Minibinder substitutions against a phage TNase-like domain

The binder covers a patch of strands and neighbouring loops on a TNase-like domain-containing protein from an unclassified Caudoviricetes virus. The surface mixes aliphatic and aromatic side chains with several lysines. Every structure and every change in binding described here is computed, and none is measured.

Target sequence: MIKNPVYIKTNPDYVYVAEIVDWTDGDTVDVDIWIFLDFGFHDYQSNLKKHRLRLMGIDTPERGKPGYNEATAFNEANFPPGTEVRIKTYKMPTSYNNSEKYGRFLADIYSADMDFNLNEALVASGLAVHYDGGTKK

Starting binder, 66 residues: QMSEQEQRAERLLERGYAIIEARGGDRRLDHIRDVFRLAFDHVMENDDGAEAMKLMEAMLRYLESQ

At the start, binder helix 2 lays H31, D34, V35, L38, D41 and H42 along the target, with L38 among target Y16, I33, L48, H51 and F105. Binder helix 3 covers target L37, F39, Y44 and S46. Substitutions are always in the binder, and each trial modifies the working design, the best one so far.

Trial 1. The bottom line on R28→H, H42→F and K54→Y is poorer predicted binding. In helix 2, R28 has no steady contact, while H42 hydrogen-bonds to target H51 and the backbone of target K49, which phenylalanine cannot do. K54, in helix 3, has a backbone hydrogen bond with target Y44. The variant cannot be placed reliably, so the cause stays open, and the starting design is kept.

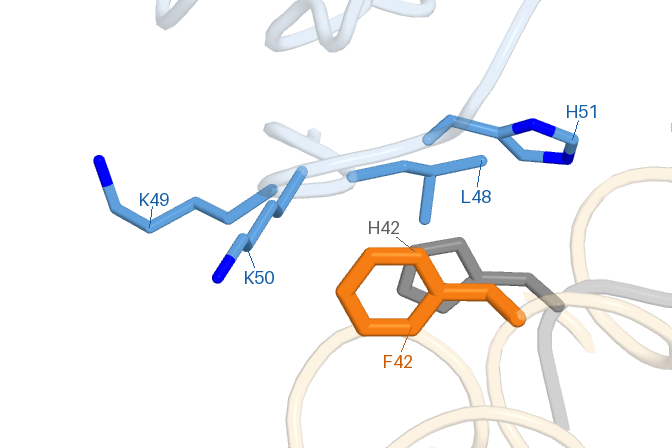
H42→F beside target L48, K49, K50 and H51, with the old side chain gray, the new one orange and target residues blue. Here and below, any dashes link polar atoms that lie close in one sampled model; only those that persist from model to model count as bonds in the text.

Trial 2. H31→K, N46→Q and E51→A seem to diminish predicted affinity. They remove a ring lying against target I8, P12 and Y14, lengthen a loop residue that grazes target K49 and K50, and take away helix 3's hydrogen bond to target S46. No dependable model of the complex emerges to separate these effects, and the set is dropped.

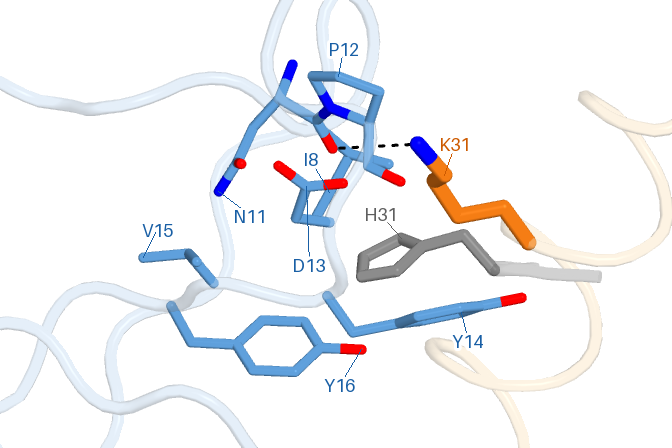
H31→K with target I8, N11, P12, Y14 and Y16.

Trial 3. In terms of binding the target, H42→Y is predicted to put the binder on par with the working design. Tyrosine is a larger ring than the histidine nestled against target L48, K49 and H51. Its placement is uncertain, so the tie is weak evidence that it fits, and H42 stays.

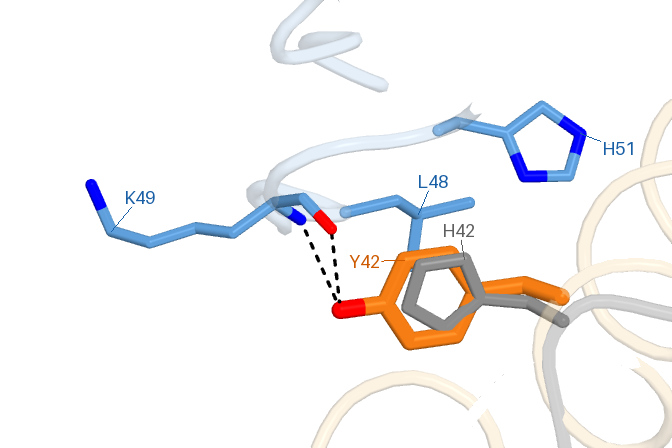
H42→Y with target L48, K49 and H51.

Trial 4. Introduced into the binder, L38→E and A58→V give a computed affinity that is compromised. The first puts a charge in the largely hydrophobic pocket around L38, and the second adds bulk in helix 3 against target Y44. Burying a carboxylate is plausibly costly, but no trustworthy pose confirms this. Neither is kept.

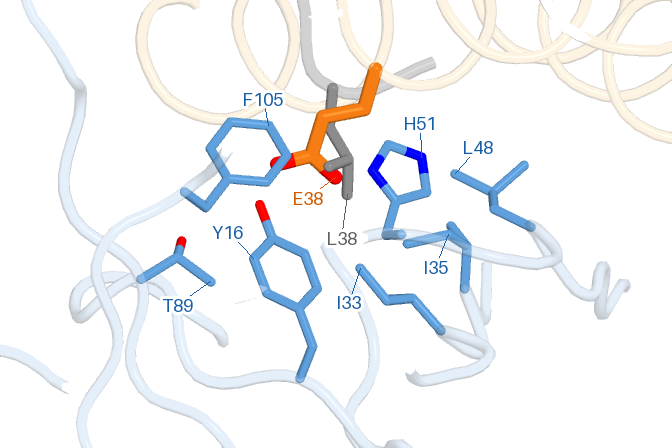
L38→E with target Y16, I33, I35, L48, H51 and F105.

Trial 5. The bottom line on D34→H and E45→Q is greatly improved predicted binding. D34 contacts only target Y14, whereas H34 also reaches Y16 and F105 and hydrogen-bonds to T89. At the end of helix 2, E45 hardly meets the target, whereas Q45 rests on target H51 and R52 and bonds to the R52 backbone. A polar ring among aromatics and an amide beside exposed backbone both make chemical sense, though their shares are unknown. Both enter the working design.

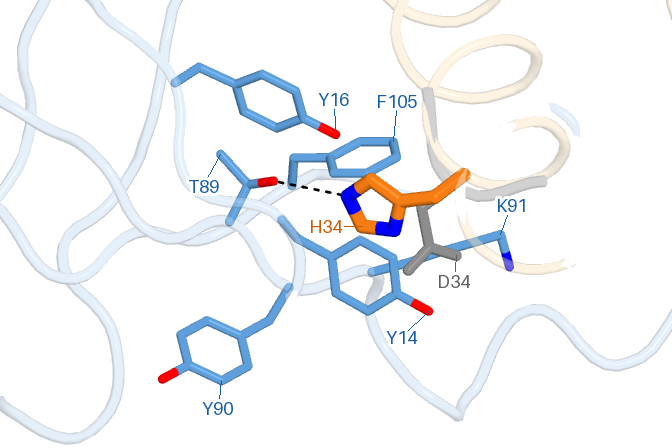
D34→H with target Y14, Y16, T89 and F105.

Trial 6. H34→N, D41→Q and Q45→E appear to lower modelled affinity. N34 hydrogen-bonds to target Y16 and T89 but gives up the ring's packing on Y16 and F105. Q41 trades the aspartate's bond to target H51 for one to the G103 backbone, and E45 only brushes target R52. The new polar contacts apparently fail to repay these losses, and the working design stands.

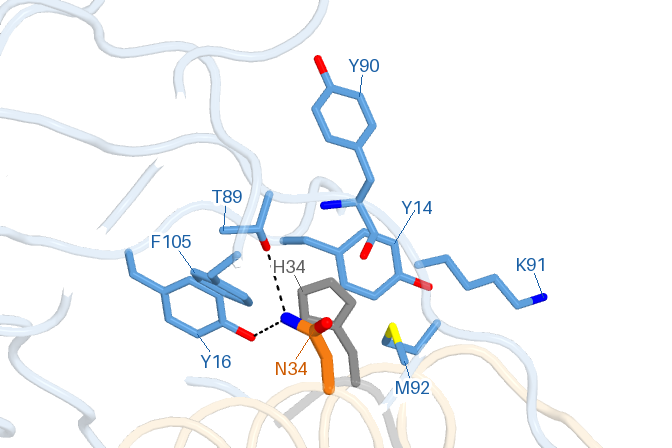
H34→N with target Y14, Y16, T89 and F105.

Trial 7. For binding the target, L38→F and L55→V are expected to make the binder far inferior to the working design. L38 sits on target I33 and F105, and L55, in helix 3, on target I35, L37 and S46. Both replacements are hydrophobic, which suggests that shape matters too, although the variant has no reliable pose to show how. Both leucines stay.

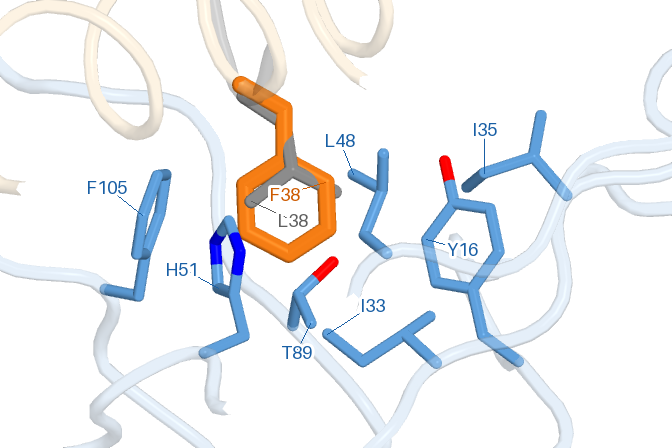
L38→F with target Y16, I33, L48, H51 and F105.

Trial 8. With V35→I and H42→N in the binder, predicted affinity is improved. V35 touches only target Y16 in the working design, and the longer isoleucine also reaches target I8 and I35. N42 preserves the histidine's hydrogen bonds to target H51 and the K49 backbone with a smaller group. Nearby, binder N46 gains a bond to the target K50 backbone. Fuller packing and a closer polar fit may both contribute, and the pair is carried forward.

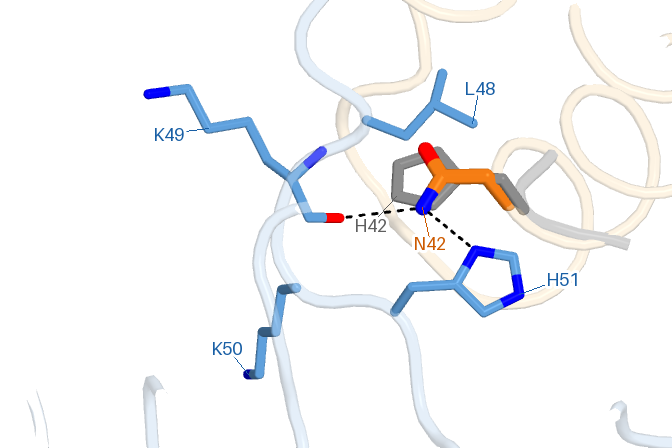
H42→N with target L48, K49, K50 and H51.

Trial 9. The bottom line on R37→D is improved binding in the model. From helix 2, R37 hydrogen-bonds to the backbone of target E100, K101 and G103, but holds a positive charge near target K91 and K101. D37 gives up those bonds, stays against target F105 and forms a salt bridge with K91. Matching the local charge seems to be worth more than the backbone bonds, and D37 is adopted.

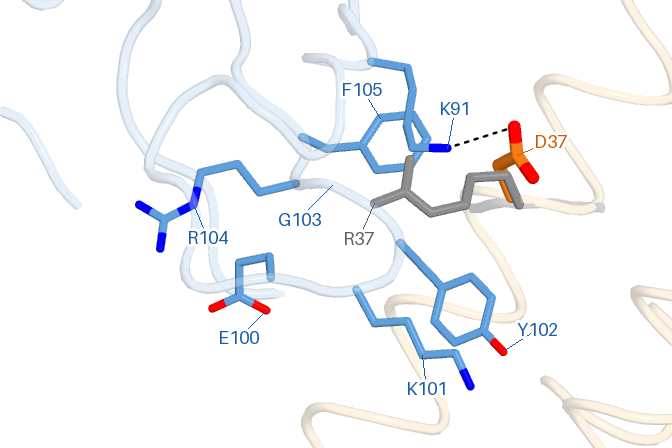
R37→D with target K91, E100, K101, G103 and F105.

Trial 10. F40→L, K54→A and M59→Q seem to enhance computed affinity. L40, in helix 2, lies on target Y102 as the phenylalanine does. In helix 3, position 54 remains marginal to target Y44 and position 59 remains on target L37. Binder E51 gains a bond to the target N47 backbone, but the contacts otherwise explain little. All three join the working design.

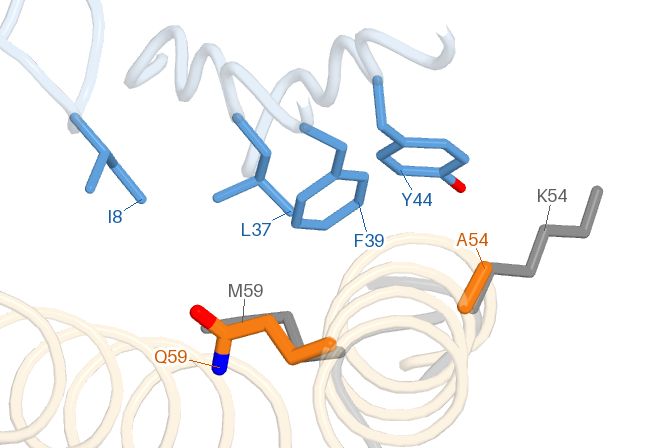
M59→Q and K54→A with target I8, L37, F39 and Y44.

Trial 11. In binding the target, N42→S is predicted to leave the binder far inferior to the working design. Serine scarcely reaches target L48 and H51, and the hydrogen bonds to H51 and the K49 backbone disappear, as does binder N46's bond to target K50. The hydroxyl is probably too short to bridge the gap that the amide spans. N42 is retained.

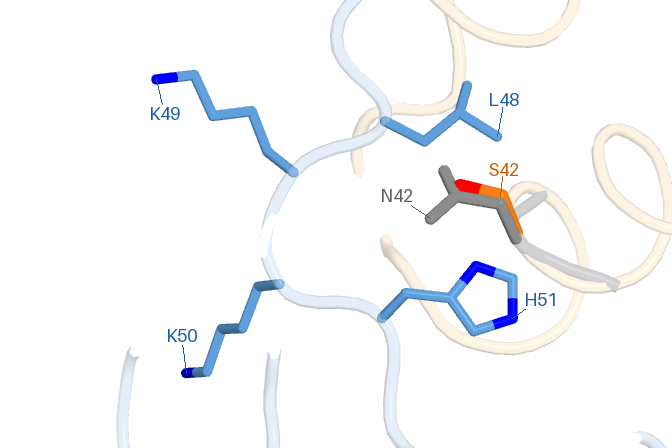
N42→S with target L48, K49, K50 and H51.

Trial 12. Introduced together, R28→K and Q45→E give a predicted affinity that is severely compromised. Position 28 stays peripheral, shifting from a glancing contact with target K9 to one with F39. E45 keeps the glutamine's packing and backbone bond at target R52. The contacts do not account for so large a drop, and both substitutions are discarded.

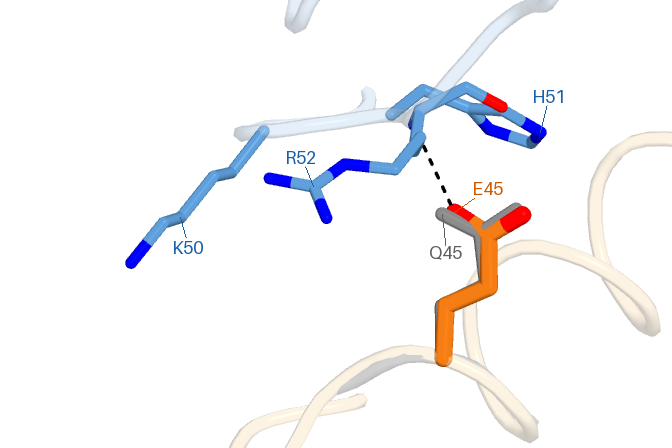
Q45→E with target K50, H51 and R52.

Trial 13. The bottom line on D41→T and Q59→R is poorer modelled binding. T41 still sits against target H51 and F105 but lacks the aspartate's hydrogen bond to H51, and binder N42 loses its packing on that histidine. R59 only skims target L37, where Q59 rests. Either loosening could be responsible, and the working design is unchanged.

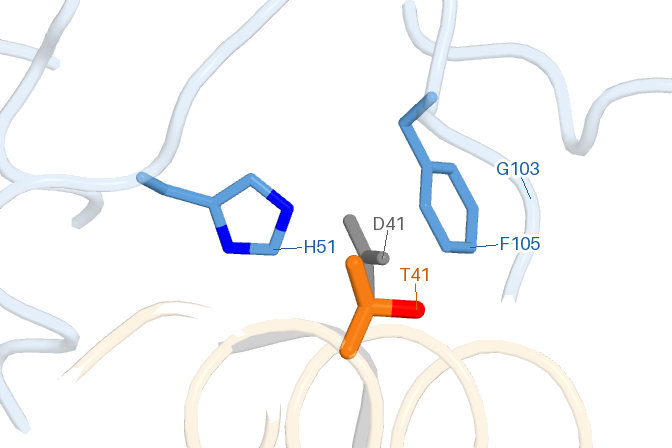
D41→T with target H51, G103 and F105.

Trial 14. H34→R and L55→Y appear to diminish predicted affinity sharply. R34 keeps the histidine's partners and adds a bond to the target T89 backbone. Y55 holds target I35 and S46 but loses the leucine's contacts with Y44 and L48, while binder H31 slips off target I8 and Y14. The larger side chains may disturb how both helices sit. Neither is taken up.

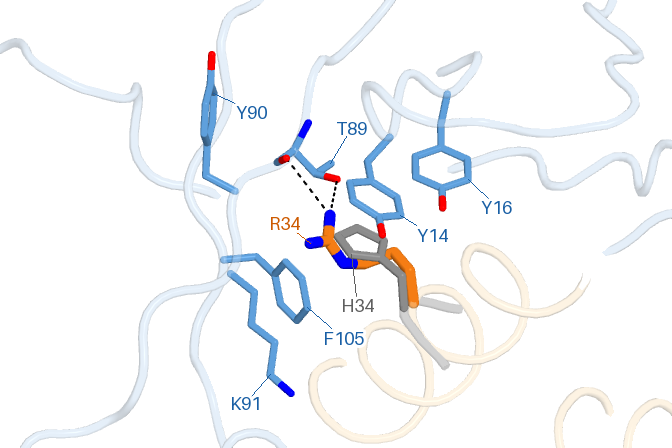
H34→R with target Y14, Y16, T89 and F105.

Trial 15. As a partner for the target, the binder with D41→E and Q45→R is computed to be far inferior to the working design. E41 keeps the charge but loses the hydrogen bond to target H51, suggesting that length matters. R45 loses the backbone bond to target R52 and brings a like charge close to it. Binder L38 also parts from target I33 and L48. The pair is set aside.

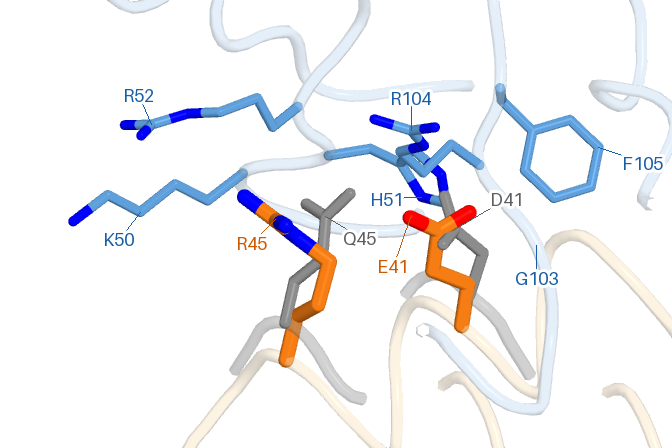
D41→E and Q45→R with target H51, R52, G103 and F105.

Trial 16. Placed in the binder, L38→E and E51→D give a much weaker expected affinity. E38 finds hydrogen bonds to target H51 and T89 but abandons Y16, I33 and L48, and binder D41 loses its own bond to target H51. D51 exchanges bonds to target S46 and N47 for a salt bridge with K49. The new polar pairs seem poor compensation for the lost packing and bonds, so L38 and E51 remain.

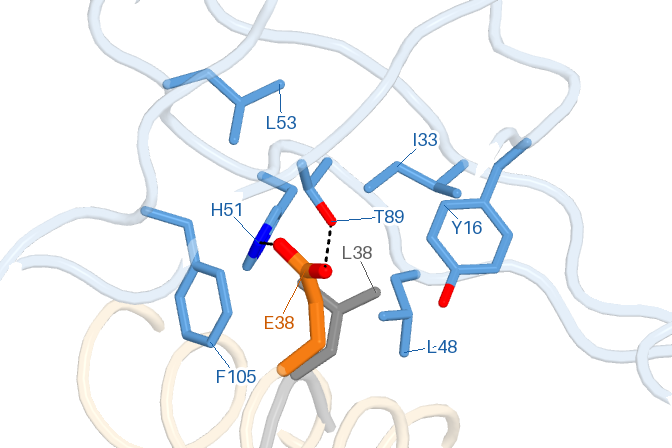
L38→E with target Y16, I33, L48, H51, T89 and F105.

Trial 17. The bottom line on L38→Y and N42→D is far poorer predicted binding. Tyrosine may crowd the pocket that leucine fills. Aspartate has asparagine's shape but cannot donate a hydrogen bond, which the target K49 backbone may need. Without a credible pose both ideas are conjecture, and neither substitution is kept.

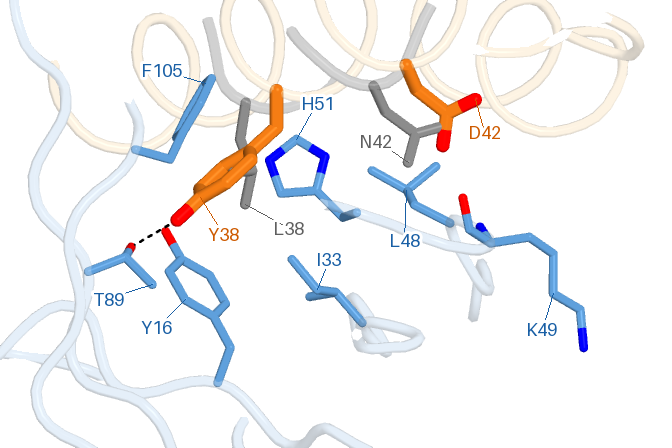
L38→Y and N42→D with target Y16, I33, L48, K49, H51 and F105.

Trial 18. E51→Y seems to reduce computed affinity. The glutamate hydrogen-bonds to target S46 and the N47 backbone, whereas the tyrosine merely leans on target K49. Since this substitution is made alone, it suggests that those bonds help secure helix 3. E51 stays.

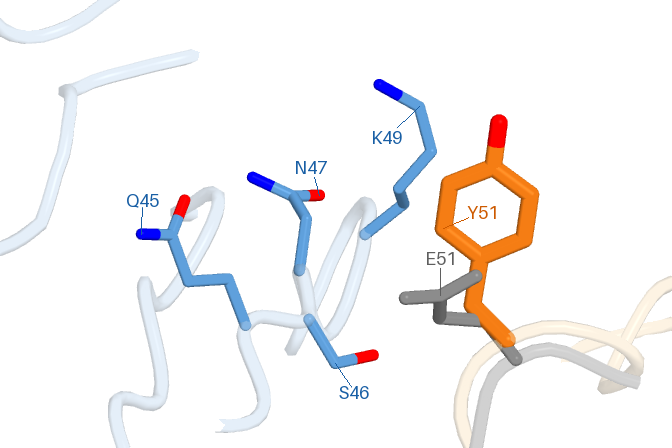
E51→Y with target S46, N47 and K49.

Trial 19. In terms of binding the target, E10→I and R28→F are predicted to leave the binder on par with the working design. In helix 1, I10 still touches target Y102 but forfeits the glutamate's hydrogen bond to it and salt bridge with K101. F28 settles on target I8, K9 and F39, where R28 barely engages. Gain and loss may cancel, and the working design is kept.

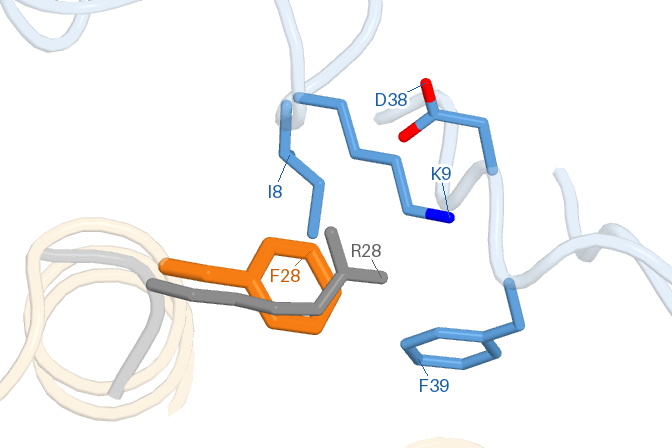
R28→F with target I8, K9 and F39.

The best design overall is the one reached in trial 10, carrying D34→H, V35→I, R37→D, F40→L, D41 unchanged, H42→N, E45→Q, K54→A and M59→Q. It is predicted to bind far better than the start, and its interface is modelled with confidence.

Final binder: QMSEQEQRAERLLERGYAIIEARGGDRRLDHIRHIFDLALDNVMQNDDGAEAMALMEAQLRYLESQ

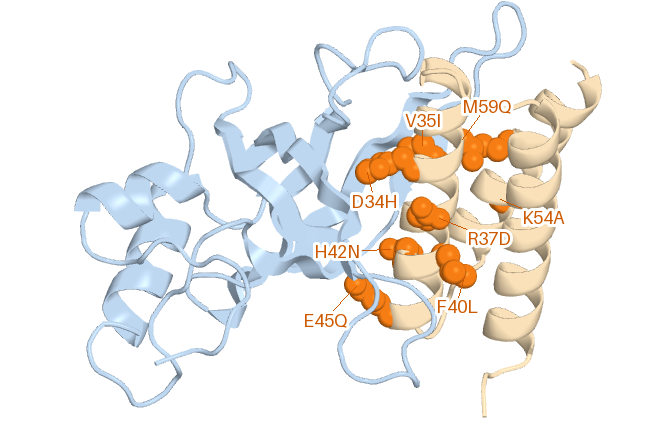
The whole final complex, with the target pale blue, the binder pale orange and the side chains that differ from the start as orange spheres.

The predictions favor a binder whose helix 2 carries most of the interface, with an aliphatic centre. That means leucine at binder position 38 among target Y16, I33, L48, H51 and F105, isoleucine at 35 beside it, and leucine at 55 from helix 3. Histidines at binder 31 and 34 suit the aromatic surface of target Y14 and Y16, offering both packing and hydrogen bonds.

Around this centre, the predictions favor polar side chains of the right length. In the binder these are D37 for target K91, D41 and N42 for target H51, Q45 for the target R52 backbone, and E51 for target S46 and N47. The evidence is most direct at binder 37, 42 and 51, each substituted alone.

They disfavor serine at binder 42 and tyrosine at 51, and prefer aspartate to arginine at 37. Less certainly, since these come in combinations, they argue against a charge or an aromatic ring at 38, valine or tyrosine at 55, replacing aspartate at 41, and a charge of either sign at 45.